The target was a YlxR family protein from Mesomycoplasma.

Target sequence: MKNNKSYSRKCIFTGEILEIDKLLRFTKNKSNIVIFDKDKNLQGRGSYLKNDFEIVTKALDKKSFNRSFKMNISKENYEELRKEVILFYGKN

Starting nanobody, numbered sequentially along the chain: QVQLQESGGGLVQAGGSLRLSCAASGTTTPILLMGWYRQAPGKERELVASITNKGNTKYADSVKGRFTISRDNAKNTVYLQMNSLKPEDTAVYYCAVTILNRYNPNSVDEYWGQGTQVTVSS

This is the structural model for those sequences.
Amino acid sequence: MKNNKSYSRKCIFTGEILEIDKLLRFTKNKSNIVIFDKDKNLQGRGSYLKNDFEIVTKALDKKSFNRSFKMNISKENYEELRKEVILFYGKN
Amino acid sequence: QVQLQESGGGLVQAGGSLRLSCAASGTTTPILLMGWYRQAPGKERELVASITNKGNTKYADSVKGRFTISRDNAKNTVYLQMNSLKPEDTAVYYCAVTILNRYNPNSVDEYWGQGTQVTVSS
Repeated sequence: MKNNKSYSRKCIFTGEILEIDKLLRFTKNKSNIVIFDKDKNLQGRGSYLKNDFEIVTKALDKKSFNRSFKMNISKENYEELRKEVILFYGKN
Repeated sequence: QVQLQESGGGLVQAGGSLRLSCAASGTTTPILLMGWYRQAPGKERELVASITNKGNTKYADSVKGRFTISRDNAKNTVYLQMNSLKPEDTAVYYCAVTILNRYNPNSVDEYWGQGTQVTVSS
């Protein structure tokens, strides 16, 4: 059951505005590394993707965080995020 | 030693159908993702379809509605049913799998088949 802190964000890939529990959160740390924030508890600016395997993996393929975080994110960072996404969906 | 055995490729006329199969062997750890990629001459390799062990799927836009991916987890086998084939579907099709790392449960390894040719003639 959601508490009174429910809020909505835009999926950076589809443009849909969704409640936070239907989104996955990603944040950029001080070293300019994008982190998959599975528990939505990390500090910093977030970028959100619809919690849908196809949407998330297509967003990674298109390097969607480059635009949302306004920098070139390394290929290695995208490869690591893809592995974490696969693990996330394989465990859930 | 992880091995991938692809089958089902061949020559077919436009509008026809083919079914690709890929069986993975040599692992006891979960195969989290299985999929098909293709590479046509002079083009980069592209994803065709993938499916997680939980049944989540992803399709290239160019094949949606025509291709169907499925898997049999008991046999560690992935299938690609290709209907309404077009000449632009001509490519070498590669099976790929992502397997949970045996020693690190937060890591995965990726393995690739040698490819099978699909040729769609007009």

All structures and changes in binding described here were computed, and none was measured.

## Design 1

S50W/K54T/N106G/V108Q was made on the starting nanobody, the initial lead. In CDR2, Ser50 grazed target Phe53 and Lys54 lay against Gly90 and Asn92. In CDR3, Asn106 brushed target Leu87 and Lys91, while Val108 rested on Lys83 and Leu87. The design was predicted to bind much more weakly. It could not be placed reliably on the target, so the cause was unresolved.

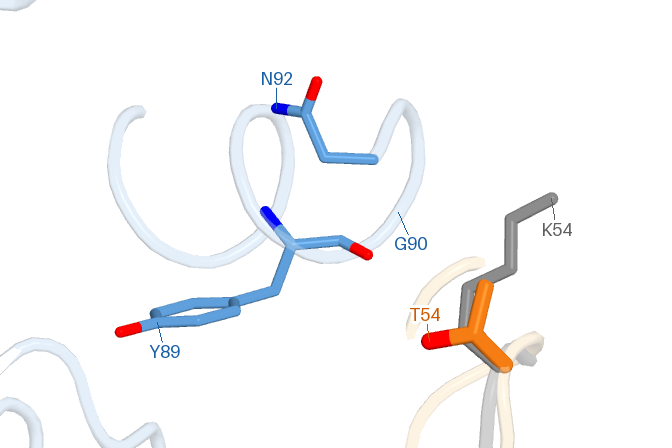
K54T overlaid on the lead's pose near target Tyr89, Gly90 and Asn92, with the old side chain gray, the new one orange and target residues blue. In every panel, a dashed line is a polar contact in that particular model; the text follows the consensus of the predictions, so the two can differ.

## Design 2

N56D/Y59W/T98M/L100Y altered Asn56, which sat on target Phe53, and Tyr59, whose backbone hydrogen-bonded to target Glu54 and Lys58. Thr98 touched target Ile86, and Leu100 just reached Leu87. Predicted binding was far weaker, with no dependable pose. Three larger side chains may have crowded the interface, but none was tested alone.

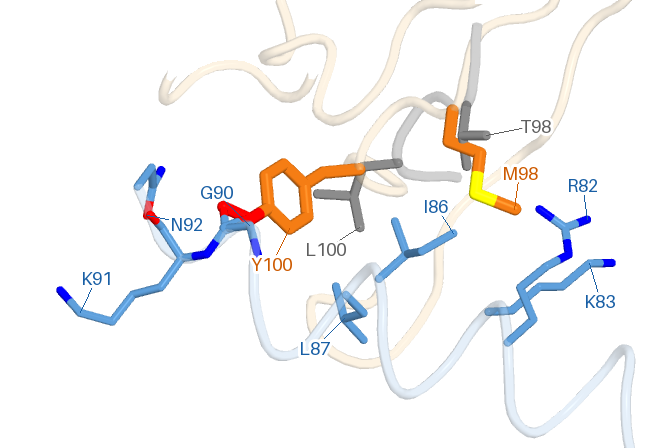
L100Y and T98M with target Arg82, Lys83, Ile86, Leu87, Gly90, Lys91 and Asn92.

## Design 3

In L32I/N56S/P105Q/S107L, the replaced Leu32 of CDR1 had contacted target Ile86 and Leu87, and Asn56 had contacted Phe53. The Pro105 backbone had hydrogen-bonded to target Lys91, and Ser107 had skimmed Leu87. This design was predicted to bind more weakly. Ile32 kept Ile86 but lost Leu87, while the other three positions retained their contacts. Reduced hydrophobic packing was a plausible, though not isolated, cause.

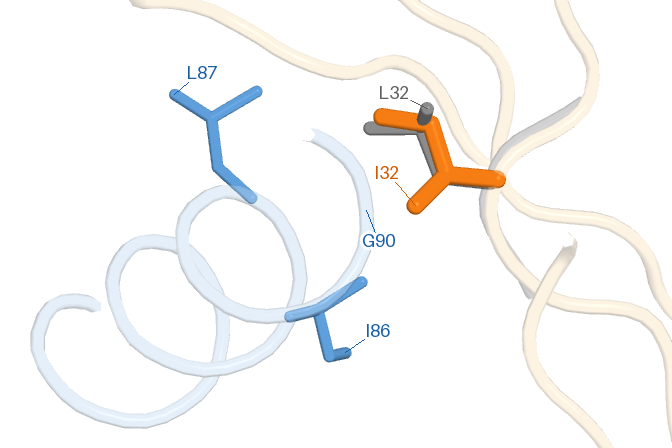
L32I beside target Ile86, Leu87 and Gly90.

## Design 4

N53E replaced a CDR2 asparagine that lay against target Gly90 and hydrogen-bonded to its backbone. This one mutation made predicted binding much weaker and left the complex without a credible arrangement. Glutamate is longer and, unlike asparagine, cannot ordinarily donate a hydrogen bond to a backbone carbonyl, which may explain the poor fit.

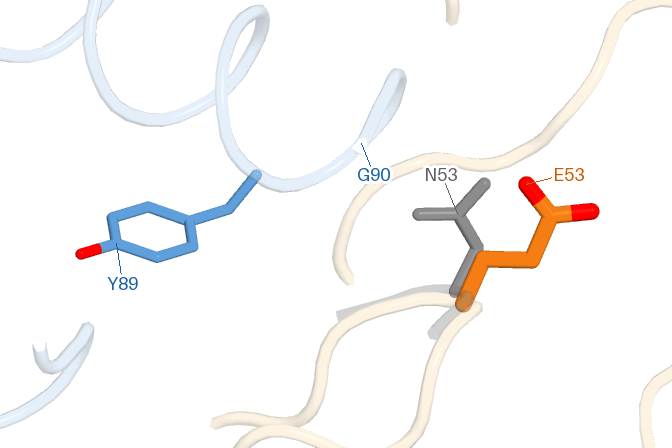
N53E beside target Tyr89 and Gly90.

## Design 5

N53T/Y59E/T98M/P105Q changed Asn53, Tyr59 and Pro105, all hydrogen-bonded to the target, along with Thr98 on target Ile86. The nanobody was predicted to bind far more weakly, and its pose shifted. Thr53 and Glu59 made no stable contact, Gln105 only grazed target Leu87, and Met98 stayed on Ile86. Binder Leu32 and Leu33 left Ile86, and Thr52 moved from target Phe53 to Asn92. New contacts by binder Leu47 and Asn56 apparently did not offset these losses.

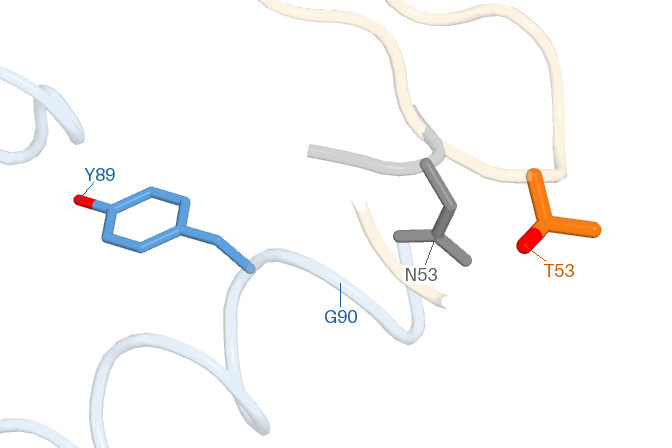
N53T beside target Tyr89 and Gly90.

## Design 6

T52M/N53T/K54S/N106Y replaced three consecutive CDR2 residues: Thr52 on target Phe53, Asn53 at Gly90, and Lys54 against Gly90 and Asn92. It also enlarged Asn106, at the fringe of target Leu87 and Lys91. Much weaker binding was predicted, and no trustworthy pose emerged. Removal of Asn53 was again a suspect, although the other mutations could have contributed.

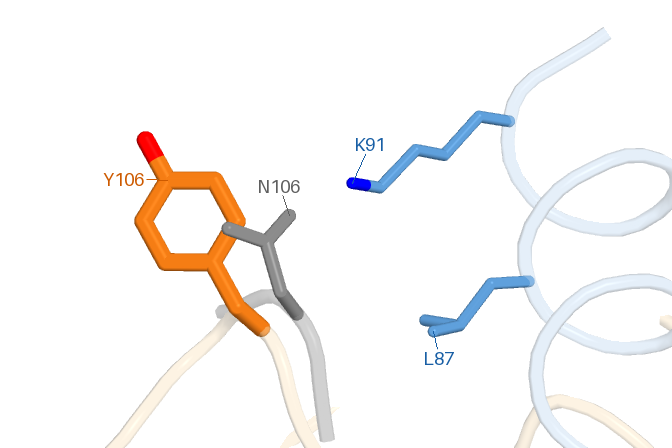
N106Y overlaid on the lead's pose near target Leu87 and Lys91.

## Design 7

Y59N/P105A/S107G/V108F changed Tyr59 and Pro105, both bonded to the target through their backbones, and Ser107 and Val108, both near target Leu87. The design was predicted to bind much more weakly, and its placement was uncertain. Losing proline and gaining glycine could have loosened CDR3, or phenylalanine could have overfilled the valine site, but no contacts were available to decide.

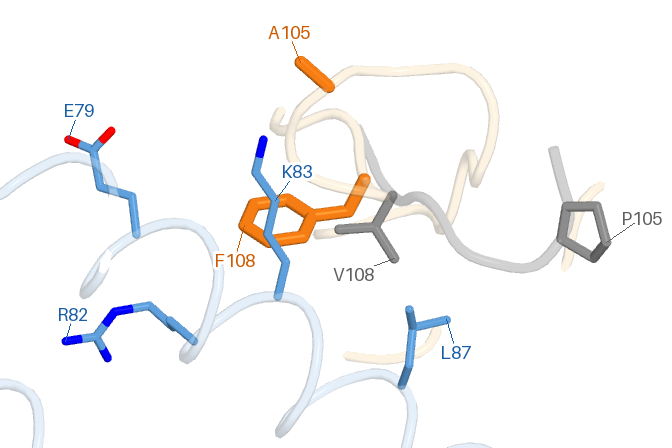
V108F and P105A overlaid on the lead's pose near target Glu79, Arg82, Lys83 and Leu87.

## Design 8

K58D reversed a charge in CDR2. Binder Lys58 had touched target Phe53, Glu54, Thr57 and Lys58, with a hydrogen bond to Thr57 and a salt bridge to target Asp61, and lay close to the positive Arg82. The design was predicted to bind more tightly and became the current lead.

Asp58 kept the hydrogen bond and paired with target Lys58, which gave up its salt bridge to the binder's framework Asp61. Relief of repulsion between positive charges probably helped, although the aspartate now sat near the negative Glu54 and Asp61 of the target.

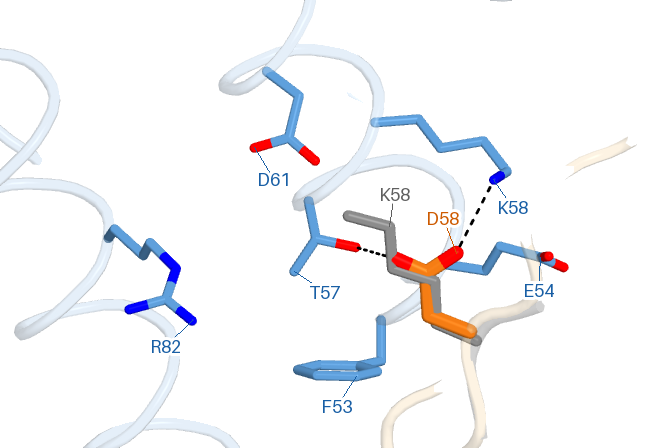
K58D among target Phe53, Glu54, Thr57, Lys58, Asp61 and Arg82.

## Design 9

L33W/T52F/K54H/E110W introduced four aromatic rings. Leu33 had contacted target Phe53 and Ile86, Thr52 had contacted Phe53, and Lys54 now touched Asn92. Glu110 in CDR3 had no consistent partner. Relative to the current lead, predicted binding was far weaker.

Trp33 kept the leucine's contacts, Phe52 spread onto target Ile86, Tyr89 and Gly90, His54 bonded to the Tyr89 backbone, and Trp110 reached Arg82 and Ile86. However, binder Asn53 and Asp58 lost their hydrogen bonds, and Asn56 left target Phe53. The added bulk seemed to displace more useful interactions than it created.

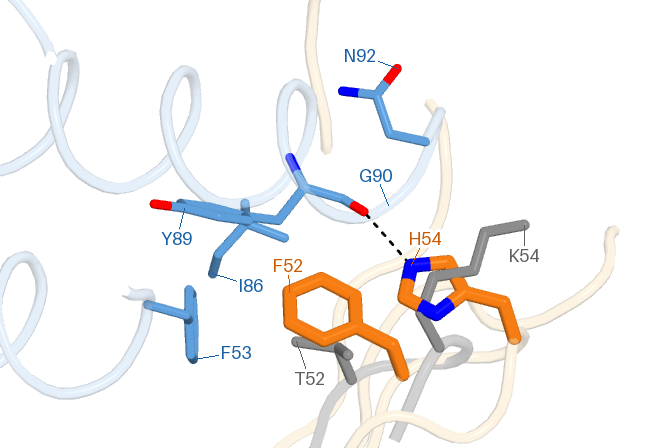
T52F and K54H with target Phe53, Ile86, Tyr89, Gly90 and Asn92.

## Design 10

K54R exchanged one positive side chain for another where Lys54 met target Asn92. The design was predicted to bind more weakly. Arg54 kept that contact and added a hydrogen bond to the Asn92 backbone, so the contacts did not explain the result.

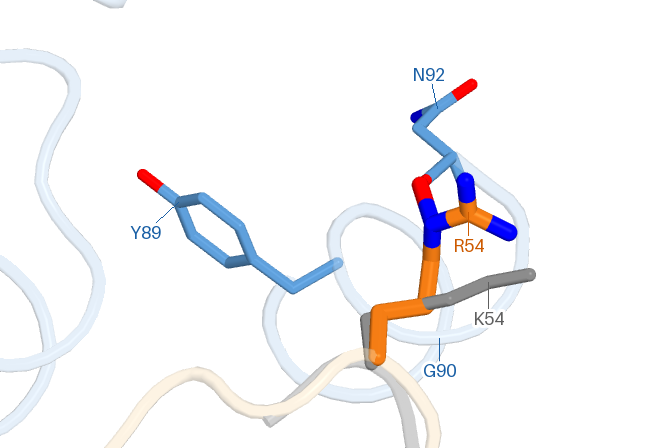
K54R beside target Tyr89, Gly90 and Asn92.

## Design 11

N53V put a nonpolar side chain in place of the asparagine bonded to the target's Gly90 backbone. Predicted binding weakened. Val53 still touched Gly90 but could not form the hydrogen bond. Together with N53E, this suggested that the site needed a compact hydrogen-bond donor.

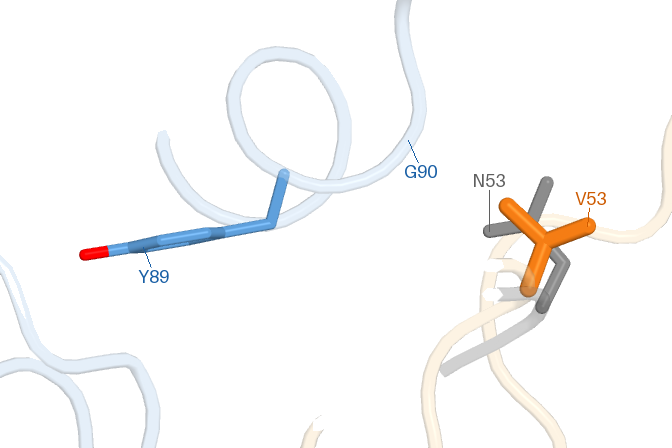
N53V beside target Tyr89 and Gly90.

## Design 12

K54R/D58A replaced Lys54, at target Asn92, and Asp58, which interacted favorably with target Thr57 and Lys58 but lay near two acidic residues. The pair was predicted to bind more tightly and became the current lead.

Ala58 nestled against target Phe53, Glu54 and Thr57, while Arg54 only skimmed Tyr89 through Asn92. Binder Asp61 regained its salt bridge to target Lys58, and binder Leu32 reached Gly90. Because K54R alone had been unfavorable, D58A was the likely source of the gain. A small neutral residue presumably avoided the repulsion that either charge met in this mixed patch.

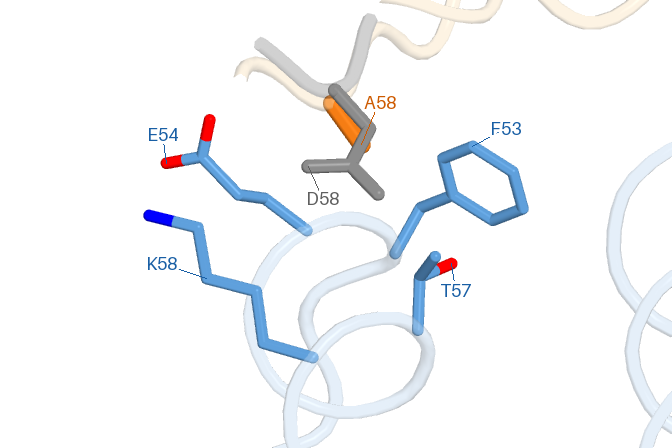
D58A among target Phe53, Glu54, Thr57 and Lys58.

## Design 13

L32R/N53I/N56V/T98A changed Leu32, on target Ile86, Leu87 and Gly90, and Asn53, bonded to Gly90. Asn56 and Thr98 had rested on target Phe53 and Ile86, respectively. Weaker binding was predicted. Val56 and Ala98 kept their partners, but Arg32 and Ile53 made only glancing contacts, and binder Tyr59 lost its bond to target Lys58. New framework contacts through Glu44 and Leu47 apparently could not replace the lost packing and hydrogen bonds.

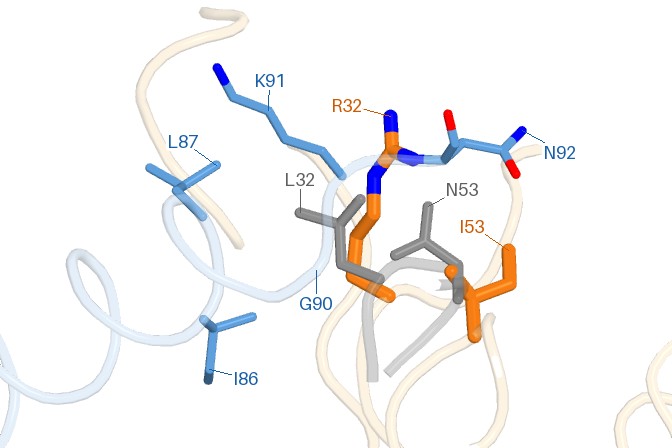
L32R and N53I with target Ile86, Leu87, Gly90, Lys91 and Asn92.

## Design 14

N56F placed an aromatic ring where Asn56 touched target Phe53. The design was predicted to bind about as tightly as the current lead, which was retained. Phe56 contacted both Phe53 and Tyr89 of the target, and binder Arg54 settled against Gly90. The position accommodated a ring, but the extra contact brought no evident benefit.

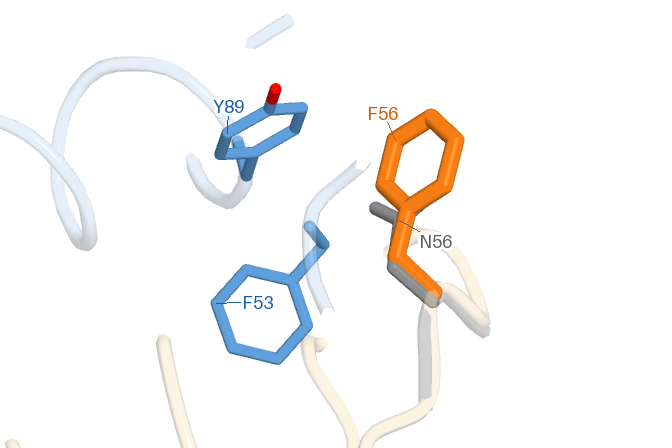
N56F beside target Phe53 and Tyr89.

## Design 15

R54K/N106D/S107T/E110D restored Lys54 and changed three CDR3 residues. Arg54 had skimmed target Tyr89 through Asn92, Asn106 had brushed Leu87 and Lys91, and Ser107 had grazed Leu87. Glu110 by now formed a salt bridge with target Arg82. This combination was predicted to bind more tightly and became the current lead.

Asp106 gained a salt bridge to target Lys91. Asp110 kept the bridge to Arg82, though near the negative Glu79, while Lys54 and Thr107 remained peripheral. The new charge pair and the return to lysine were both plausible contributors, but their effects were not separated.

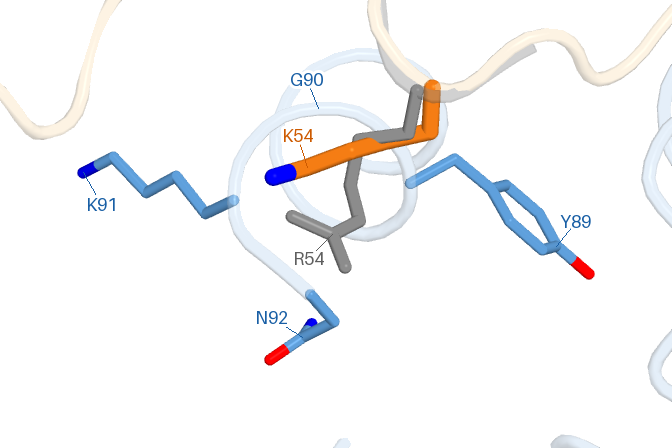
R54K beside target Tyr89, Gly90, Lys91 and Asn92.

## Design 16

L33V shortened the CDR1 leucine that spanned target Phe53 and Ile86. The resulting nanobody was predicted to bind more weakly. Val33 touched only Ile86, suggesting that leucine's extra length was needed to reach both hydrophobic residues.

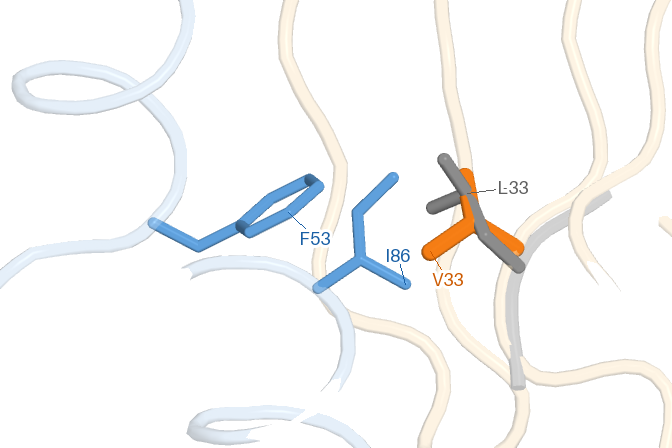
L33V beside target Phe53 and Ile86.

## Final design and target preferences

Design 15 was the best overall. It differed from the starting nanobody by K58A/N106D/S107T/E110D and was predicted to bind far more tightly, with a confidently modelled interface.

Final sequence: QVQLQESGGGLVQAGGSLRLSCAASGTTTPILLMGWYRQAPGKERELVASITNKGNTAYADSVKGRFTISRDNAKNTVYLQMNSLKPEDTAVYYCAVTILNRYNPDTVDDYWGQGTQVTVSS

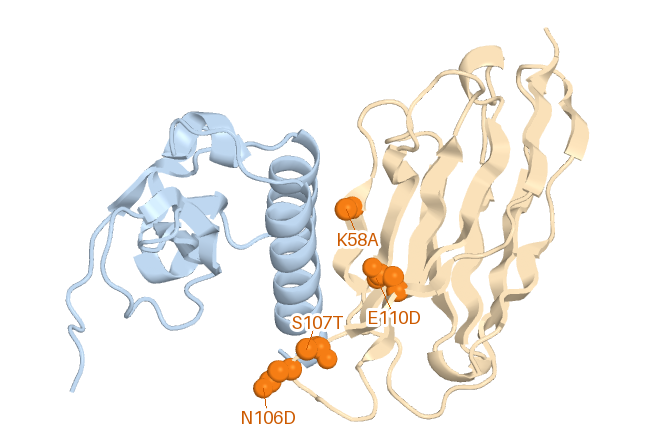
The final complex, with the target pale blue, the binder pale orange and side chains that differ from the start as orange spheres.

The predictions favored medium-sized side chains over the helical hydrophobic surface formed by target Phe53, Ile86 and Leu87. Binder Leu32 and Leu33 covered it, supported by Thr52, Thr98 and Val108, while position 56 accepted asparagine or phenylalanine. Binder Asn53 supplied a hydrogen bond to the target's Gly90 backbone, and every design that replaced it fared worse.

Around this core, the predictions favored small, neutral alanine at binder position 58 and, more tentatively, lysine over arginine at 54. The best design paired binder Asp106 with target Lys91 and Asp110 with Arg82. Its framework Asp61 and Lys64 met target Lys58 and Glu54, and Tyr59 and Pro105 contributed backbone hydrogen bonds. The predictions argued against shortening Leu33, replacing Asn53, placing a charge at position 58 or crowding the interface with several bulky residues at once.